Antibody substitutions against a predicted outer membrane protein from Acetobacteraceae

An arginine on one helix of this predicted outer membrane protein from Acetobacteraceae stood out in a glutamine-rich site, where both chains of an antibody Fv met it. The structures were all computed, and each effect on binding was judged from a modelled interface rather than measured.

Target sequence: MQRRSIPLALAGAALVPVMAQAQGQSQGNSANTRAPGPGATPQAATPPANLAGTPPEQLAKMTHDAGAFSLATARMGVEKASNAEVKRFANFEVREQEGVAQAMKLAGHNFPEPQFGGQKYQTMQRLQSVSGEEFDRLFLQVQEQGHQELLNLTTAIAGSQAPVPDKITALLASDRIREHLIDIGTLQGRR

Starting Fv: VH: EVKLEESGGGLVQPGGSMKLSCVASGFDFDDSFMNWVRQSPEKGLEWVAEILIFLTKGVTYYAESVKGRFTISSDKSKRSVYLQMNNLRAEDTGIYFCSLGFGGPDYWGQGTLVTVSS VL: QAVVTQESALTTSPGETVTLTCRSSTGAVTTKNFANWVQEKPDHLFTGLIGGTTNRFPGVPARFSGSLIGDKAALTITGAQTDDEAIYFCALVYKGQAVFGGGTKLTVL

Here is the predicted structure of the unmutated complex.
């Protein structure tokens, strides 16, 4: 028996049913074409150890699912963020994730929309239940963690045996993710 | 099987301090929401504090009645959640449960009794 | 702040359907209140039943179901059993924080 997670939120008859599917992916070396800057990419040339050996198709699936979660919460940010600059960030994140999803489709992937279970489902419930400054604060922390996950995944794809279109998508996405991590930090008051 | 085991309760004088512990197993602790909930004859069930362990920087929430006096924390390596209680009052008396999930509904420990008495 | 109100006690018989309700002082209960239902048996044995208004937790028997009925959250036990005798608490979420009702003592005769 797998560890108990939050009961899967059935999209029920009244909600859009989605299907969550997690896949592991092979890892590789970073394909960053410029010297890594300081900050969110500590030693960007090496993927995280927990992604070592993950097959590229599994990395693509994991990236798709993490991106879909970031997109879902960013759409909540567009609707609910109280700070104008947080709402602006949310709007950019929606466009970015939609663009990455389209790029992955052009690269030949056809992943189903994930169903969010466990802590992701409960995170969405809490984001729905809060407003104002509390929404903004929680939203930014959720986005920051999701961006770090996406950075790890896209770095692993770029350094892997993935097809060239995947590696190009991952390279460009990782650069945008690093910029977004700086933006999130600024919005949280860290500079 | 999810198991939550609280400890650290006992008798304490008003104004005193106490630290409760909850050791967890049987689920992905690092990817969880954990709570303290207390039960007393006067107020029934009362949510006390929550920690979103899945966020690496941690996000905590507190009931207004304990804010500033209680601190929830976790230690992922020990799969444990703590409640540091300072400046205790008689109305803090009750059975304290750790519980799993948003707002604490999923699984509950057996509880640890805290008595604040002069 | 918000007050969550439940029936203090209900009596049913084995095999019957019984519905417990959960009312909010702030207005109609909606899915944004994330109604939760928890069962308490003797010696403070708490078991989660329903989360997010309708979602049964793993291992919870199918006879337990959660819903919204009118302005209230509801827990329905279809075909009550004698070991369903317990205290049932609901909790509603307001601004990210759970508020518990006073509990309903269900007697199964």
């Amino acid at each position: 028996m797998q560890r108990r997670s939050i009961p899967l939120a059935l999209a029920g008859a009244a909600l859009v049913p989605v299907m969550a599917q997690a896949q592991g992916q092979s890892q590789g070396n970073s394909a960053n074409t410029r010297a890594p800057g300081p900050g969110a990419t500590p030693q960007a040339a090496t993927p995280p150890a927990n992604l070592a050996g993950t097959p590229p198709e599994q990395l693509a699936k994991m990236t798709h699912d993490a991106g879909a979660f970031s997109l879902a919460t960013a759409r909540m940010g567009v609707e609910k963020a109280s700070n104008a600059e947080v709402k602006r960030f949310a709007n950019f994140e929606v466009r970015e994730q939609e663009g990455v999803a389209q790029a992955m489709k052009l690269a030949g992937h056809n992943f189903p929309e994930p169903q969010f279970g466990g802590q992701k489902y409960q995170t969405m419930q809490r984001l729905q239940s809060v407003s104002g400054e509390e929404f903004d604060r929680l939203f930014l922390q959720v986005q920051e963690q999701g961006h770090q996950e996406l950075l790890n995944l896209t770095t692993a794809i770029a350094g892997s045996q993935a097809p060239v279109p995947d590696k190009i998508t991952a390279l460009l996405a990782s650069d945008r993710i690093r910029e977004h991590l700086i933006d999130i930090g600024t919005l949280q008051g860290r500079r | 099987e999810v198991k939550l085991e609280e400890s650290g309760g006992g008798l304490v004088q008003p104004g005193g301090s106490m630290k409760l512990s909850c050791v967890a197993s049987g689920f992905d602790f690092d990817d969880s929401f954990m709570n303290w909930v207390r039960q007393s004859p006067e107020k029934g069930l009362e949510w006390v504090a929550e920690i979103l362990i899945f966020l690496t920087k941690g996000v905590t929430y507190y009931a207004e009645s304990v804010k500033g006096r209680f601190t929830i924390s976790s230690d992922k390596s020990k799969r444990s959640v703590y409640l540091q209680m300072n400046n205790l009052r008689a109305e803090d008396t009750g059975i304290y449960f750790c519980s799993l999930g948003f707002g604490g509904p999923d699984y509950w420990g057996q509880g640890t009794l805290v008595t604040v008495s002069s | 702040q918000a007050v969550v109100t439940q029936e203090s006690a209900l009596t049913t018989s084995p095999g019957e359907t019984v519905t417990l309700t959960c009312r909010s002082s702030t207005g109609a209960v909606t899915t944004k209140n994330f109604a939760n239902w928890v069962q308490e048996k003797p010696d403070h044995l708490f078991t989660g039943l329903i989360g997010g208004t309708t979602n049964r937790f793993p291992g919870v028997p199918a006879r337990f179901s959660g819903s919204l009925i009118g302005d209230k959250a509801a827990l329905t036990i279809t075909g009550a059993q004698t070991d369903d005798e317990a205290i049932y608490f609901c909790a509603l979420v307001y601004k990210g924080q759970a508020v518990f009702g006073g509990g309903t003592k269900l007697t199964v005769l």

Numbering ran sequentially along each chain, and residues without a VH or VL prefix belong to the target. The arginine, R126, formed a salt bridge with VH E50, lay against VH Y61 and VH F102, and hydrogen-bonded to the backbone of VL G96. Nearby, VH F33 and VH F54 covered Q119 and T123. Each variant was built on the best design so far, the working design, and compared with it.

VH D106E lengthened a CDR-H3 aspartate that formed a salt bridge with R4. The predicted effect on affinity was neutral, and the substitution was not kept. The glutamate found no steady partner and the pose shifted, with VH T56 gaining a hydrogen bond to Q145 and VL N55 losing one to Y121. The R4 bridge was apparently dispensable.

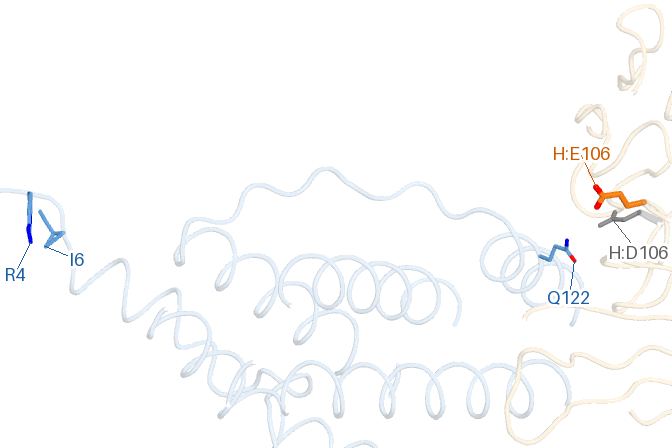
VH D106E with R4, I6 and Q122, showing the old side chain in gray, the new one in orange and target residues in blue. Throughout, dashed lines are the polar contacts of just the one model drawn; the discussion ignores those that don't recur across predictions.

VL G96L replaced a CDR-L3 glycine whose backbone hydrogen-bonded to R126 and to the main chain of S129. The modelled grip loosened greatly, and the glycine stayed. The variant could not be placed reliably on the target. So close a backbone approach probably left no room for leucine, or required a conformation that favors glycine.

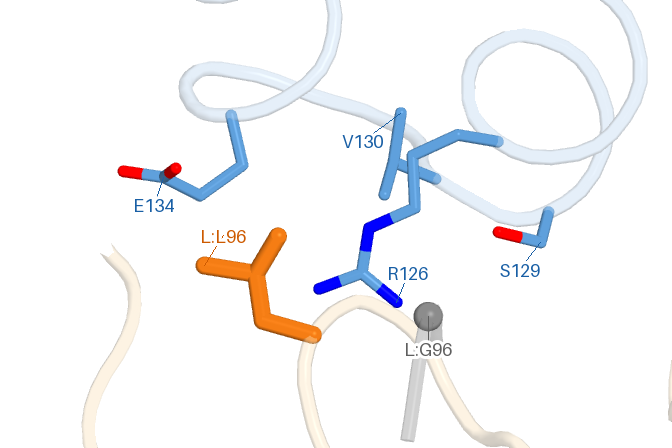
VL G96L with R126, S129, V130 and E134.

VH V59L enlarged a CDR-H2 valine that only grazed R137, L138 and Q141. I'd call it neutral for predicted binding, and it was set aside. In a shifted pose the leucine rested against L138 and Q141, so there was room for it, but the added contact brought no evident gain.

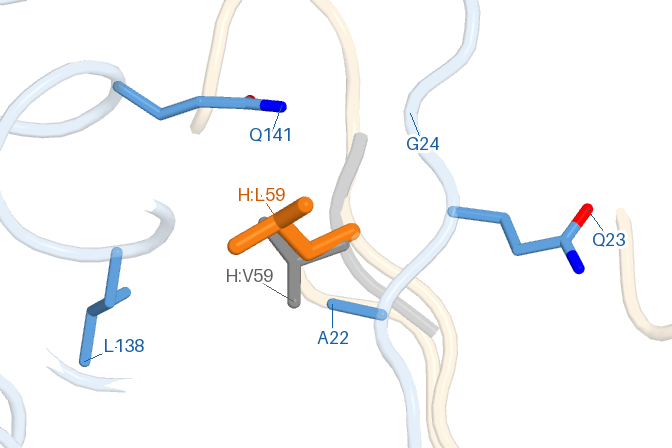
VH V59L with target residues including L138 and Q141, the old binder overlaid on the new pose.

VH L52D put a carboxylate in place of a CDR-H2 leucine that brushed R126 and L138. Computed affinity fell steeply, and the leucine was retained. No dependable pose emerged. An acid beside an arginine can look attractive, but R126 already had VH E50, and a second charge may have been costly to bury.

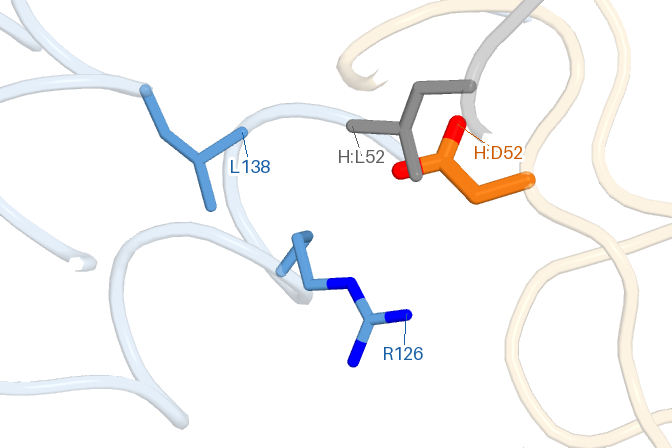
VH L52D with R126 and L138.

VL V29L altered a CDR-L1 valine with no steady target contact. The predicted grip tightened, and this became the working design. The leucine made no steady contact either, but the pose moved, bringing VH L52 against R126 and taking VL F34 off S129. The benefit was presumably indirect, perhaps through packing within the loop.

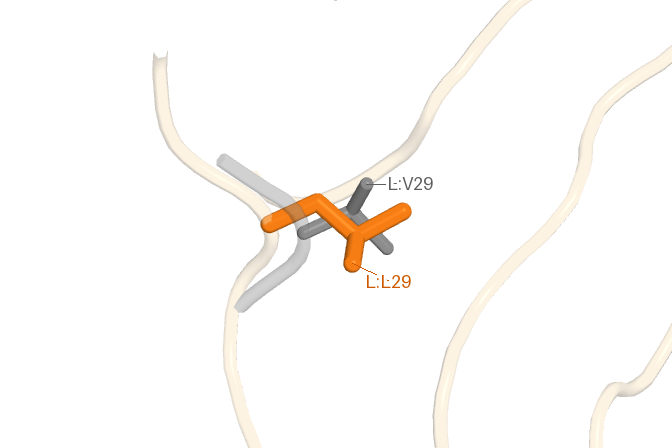
VL V29L, with the old binder overlaid on the new pose and no target residue near enough to draw.

VH L55T shortened a CDR-H2 leucine that lay across Q141, V142 and Q145. I'd call it a heavy loser for predicted binding, and it was dropped. Threonine held no steady contact, and the shifted pose lost the VH T56 backbone bond to Q145, the VH K57 salt bridge with E144 and the VH L52 contact with R126. Leucine's nonpolar reach probably seated the whole loop against this helix.

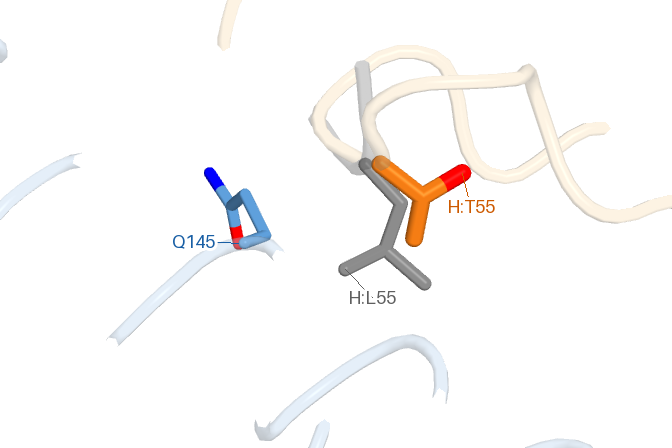
VH L55T with Q145, the old binder overlaid on the new pose.

VH F102Y added a hydroxyl to the CDR-H3 ring that rested on Q122, Q125 and R126, at a position whose backbone also bonded to Q122. The change was predicted to reduce affinity and was not kept. Tyrosine preserved the ring contacts and gained a hydrogen bond to S129, but the pose shifted and two backbone bonds disappeared, its own to Q122 and that of VL G96 to S129. Fitting the hydroxyl seems to have cost more than it returned.

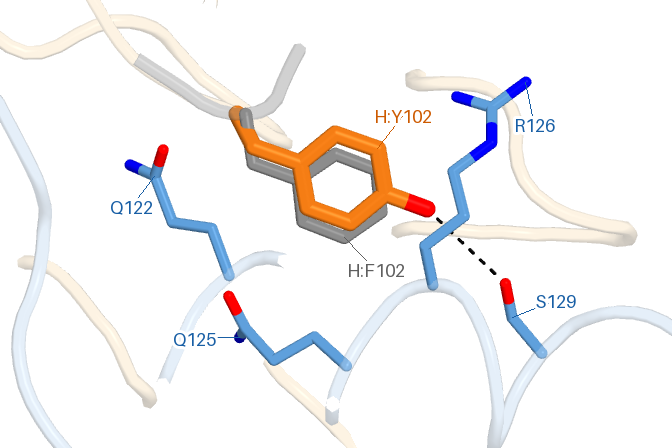
VH F102Y with Q122, Q125, R126 and S129, the old binder overlaid on the new pose.

VH F102W set a larger ring against the same three residues. The computed grip loosened severely, so phenylalanine remained. The model gave no trustworthy placement. Together with the tyrosine result, this suggested a space that fitted a phenyl ring with little to spare.

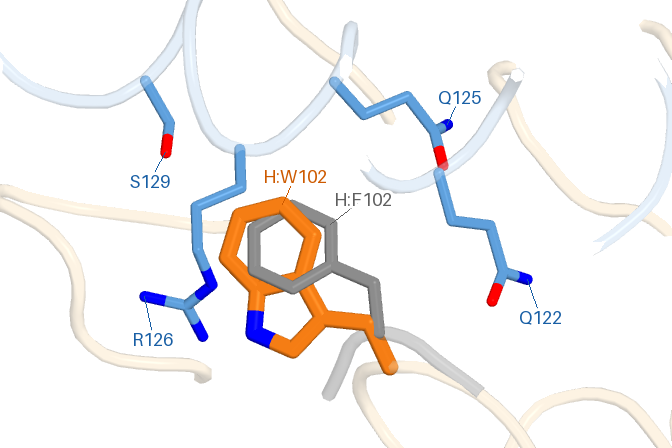
VH F102W with Q122, Q125, R126 and S129, the variant overlaid on the earlier design's pose.

VL G51V added a side chain to a framework glycine that had no steady target contact. I'd call it a loser for modelled binding, and it was discarded. Valine reached Y121, but the pose moved, breaking the VL G96 bond to S129 and the VH L52 contact with R126. The new bulk may have nudged the target out of register.

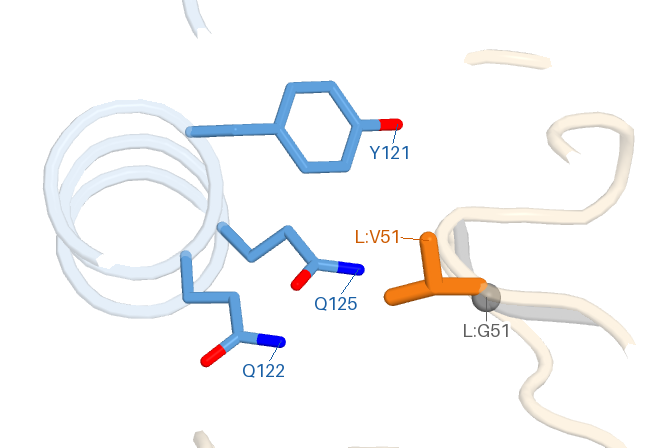
VL G51V with Y121, Q122 and Q125.

VH L52H replaced the CDR-H2 leucine that now rested against R126. Predicted affinity dropped sharply, and the leucine again stayed. The complex could not be modelled with confidence. Histidine and aspartate differ in size and charge but are both polar, so I inferred a preference for a nonpolar side chain here.

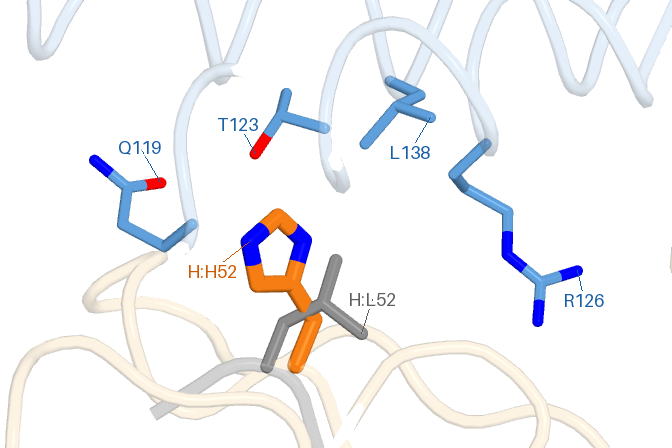
VH L52H with Q119, T123, R126 and L138.

VH D106T removed the CDR-H3 carboxylate, which in the working design hydrogen-bonded to Q122. The modelled grip neither tightened nor loosened, and the aspartate was left in place. Threonine had no steady partner, and VH L52 slipped off R126 as the pose shifted. As with glutamate, giving up this position's polar contact appeared to cost little.

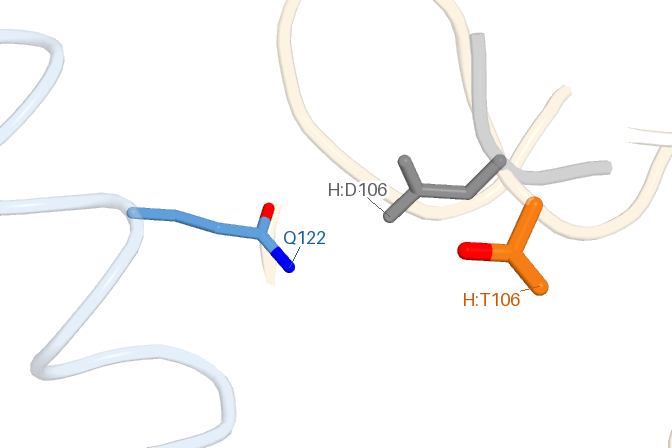
VH D106T with Q122.

VL N55H changed a CDR-L2 asparagine that both touched and hydrogen-bonded to Y121. I'd call it neutral for predicted binding, and it was not carried forward. Histidine kept both interactions, although the pose moved and VH L52 left R126. Either polar side chain seemed able to serve Y121.

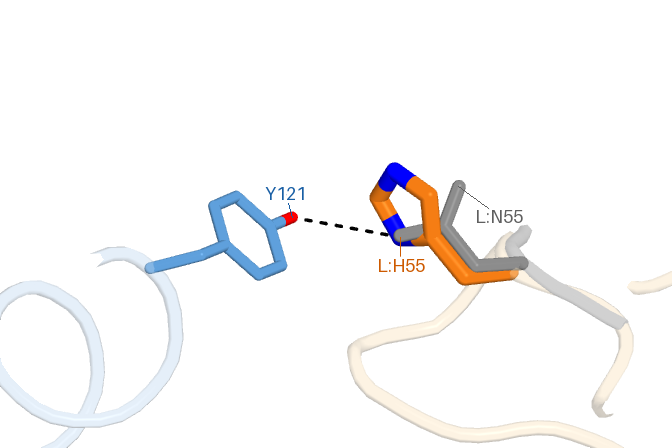
VL N55H with Y121, the old binder overlaid on the new pose.

VH L100G stripped the side chain from a CDR-H3 leucine with no steady target contact. The computed loss of affinity was large, and the substitution was dropped. No convincing pose was found. Target contacts did not explain this, but the leucine may have braced the loop carrying VH F102, which glycine would leave more mobile.

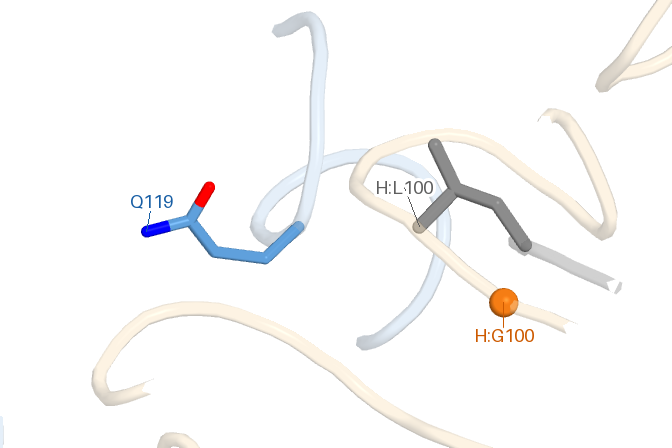
VH L100G with Q119.

VH P105A replaced a CDR-H3 proline that also lacked steady contact. The predicted grip tightened, and this became the working design, retaining VL V29L. Alanine made no steady contact, and the shifted pose lost the VH L52 contact with R126, which was evidently not essential. Releasing proline's backbone constraint may have let the loop settle better.

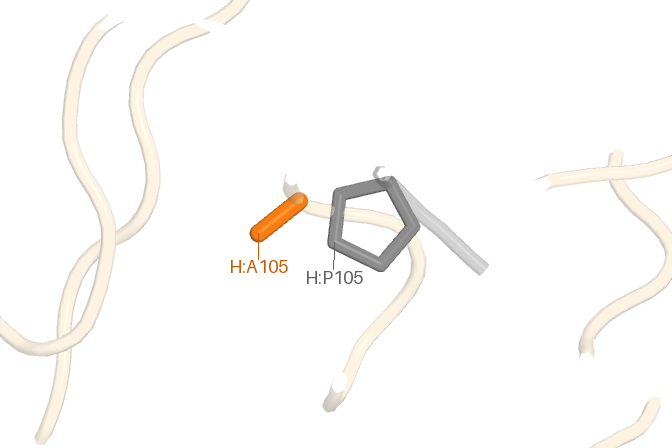
VH P105A, with no target residue near enough to draw.

VH G103A added a methyl group next to VH F102, at a glycine with no steady target contact. I'd call it a big winner for predicted binding, and it was kept. Alanine likewise had no steady partner, and VH F54 came off T123 as the pose moved. The contacts did not account for the gain, though alanine may have restricted the loop to shapes that suited the target.

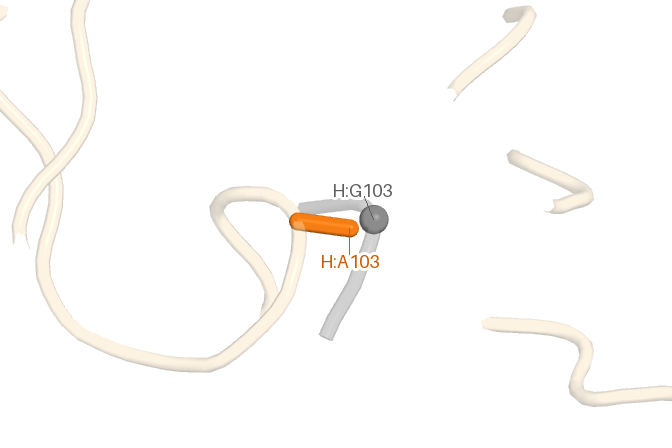
VH G103A, with no target residue near enough to draw.

That variant was the best overall, combining VL V29L, VH P105A and VH G103A. Its interface was modelled confidently, and its predicted binding was far better than at the start.

Final Fv: VH: EVKLEESGGGLVQPGGSMKLSCVASGFDFDDSFMNWVRQSPEKGLEWVAEILIFLTKGVTYYAESVKGRFTISSDKSKRSVYLQMNNLRAEDTGIYFCSLGFAGADYWGQGTLVTVSS VL: QAVVTQESALTTSPGETVTLTCRSSTGALTTKNFANWVQEKPDHLFTGLIGGTTNRFPGVPARFSGSLIGDKAALTITGAQTDDEAIYFCALVYKGQAVFGGGTKLTVL

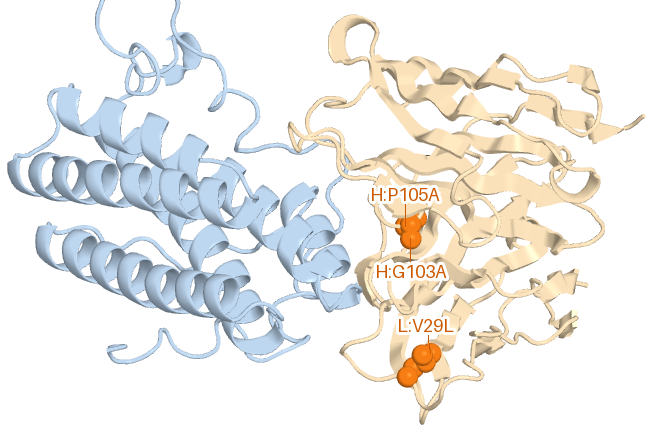
The final complex, with the target in pale blue, the binder in pale orange and the substituted side chains as orange spheres.

For this target, the predictions favored a close fit around R126, with an acid at VH 50, tyrosine at VH 61 also bonding to E134, phenylalanine at VH 102 over Q122 and Q125, and glycine at VL 96 bringing backbone up to R126 and S129. They favored leucine at VH 52, and at VH 55 against Q141 and Q145. The aromatics VH F33, VH F54 and VL F34 covered neighboring glutamines, while VL K32 paired with E79 and VH K57 with Q188 in the final model, though none of these was varied. VH 59, VH 106 and VL 55 tolerated the alternatives tried.

The predictions disfavored added bulk at VH 102, VL 96 and VL 51, polar replacements at VH 52 and VH 55, and loss of the side chain at VH 100. New contacts alone did not improve modelled binding. The gains came from leucine at VL 29 and alanine at VH 103 and VH 105, none in steady contact with the target, which suggested that the site rewarded well-shaped loops behind the contacts already made.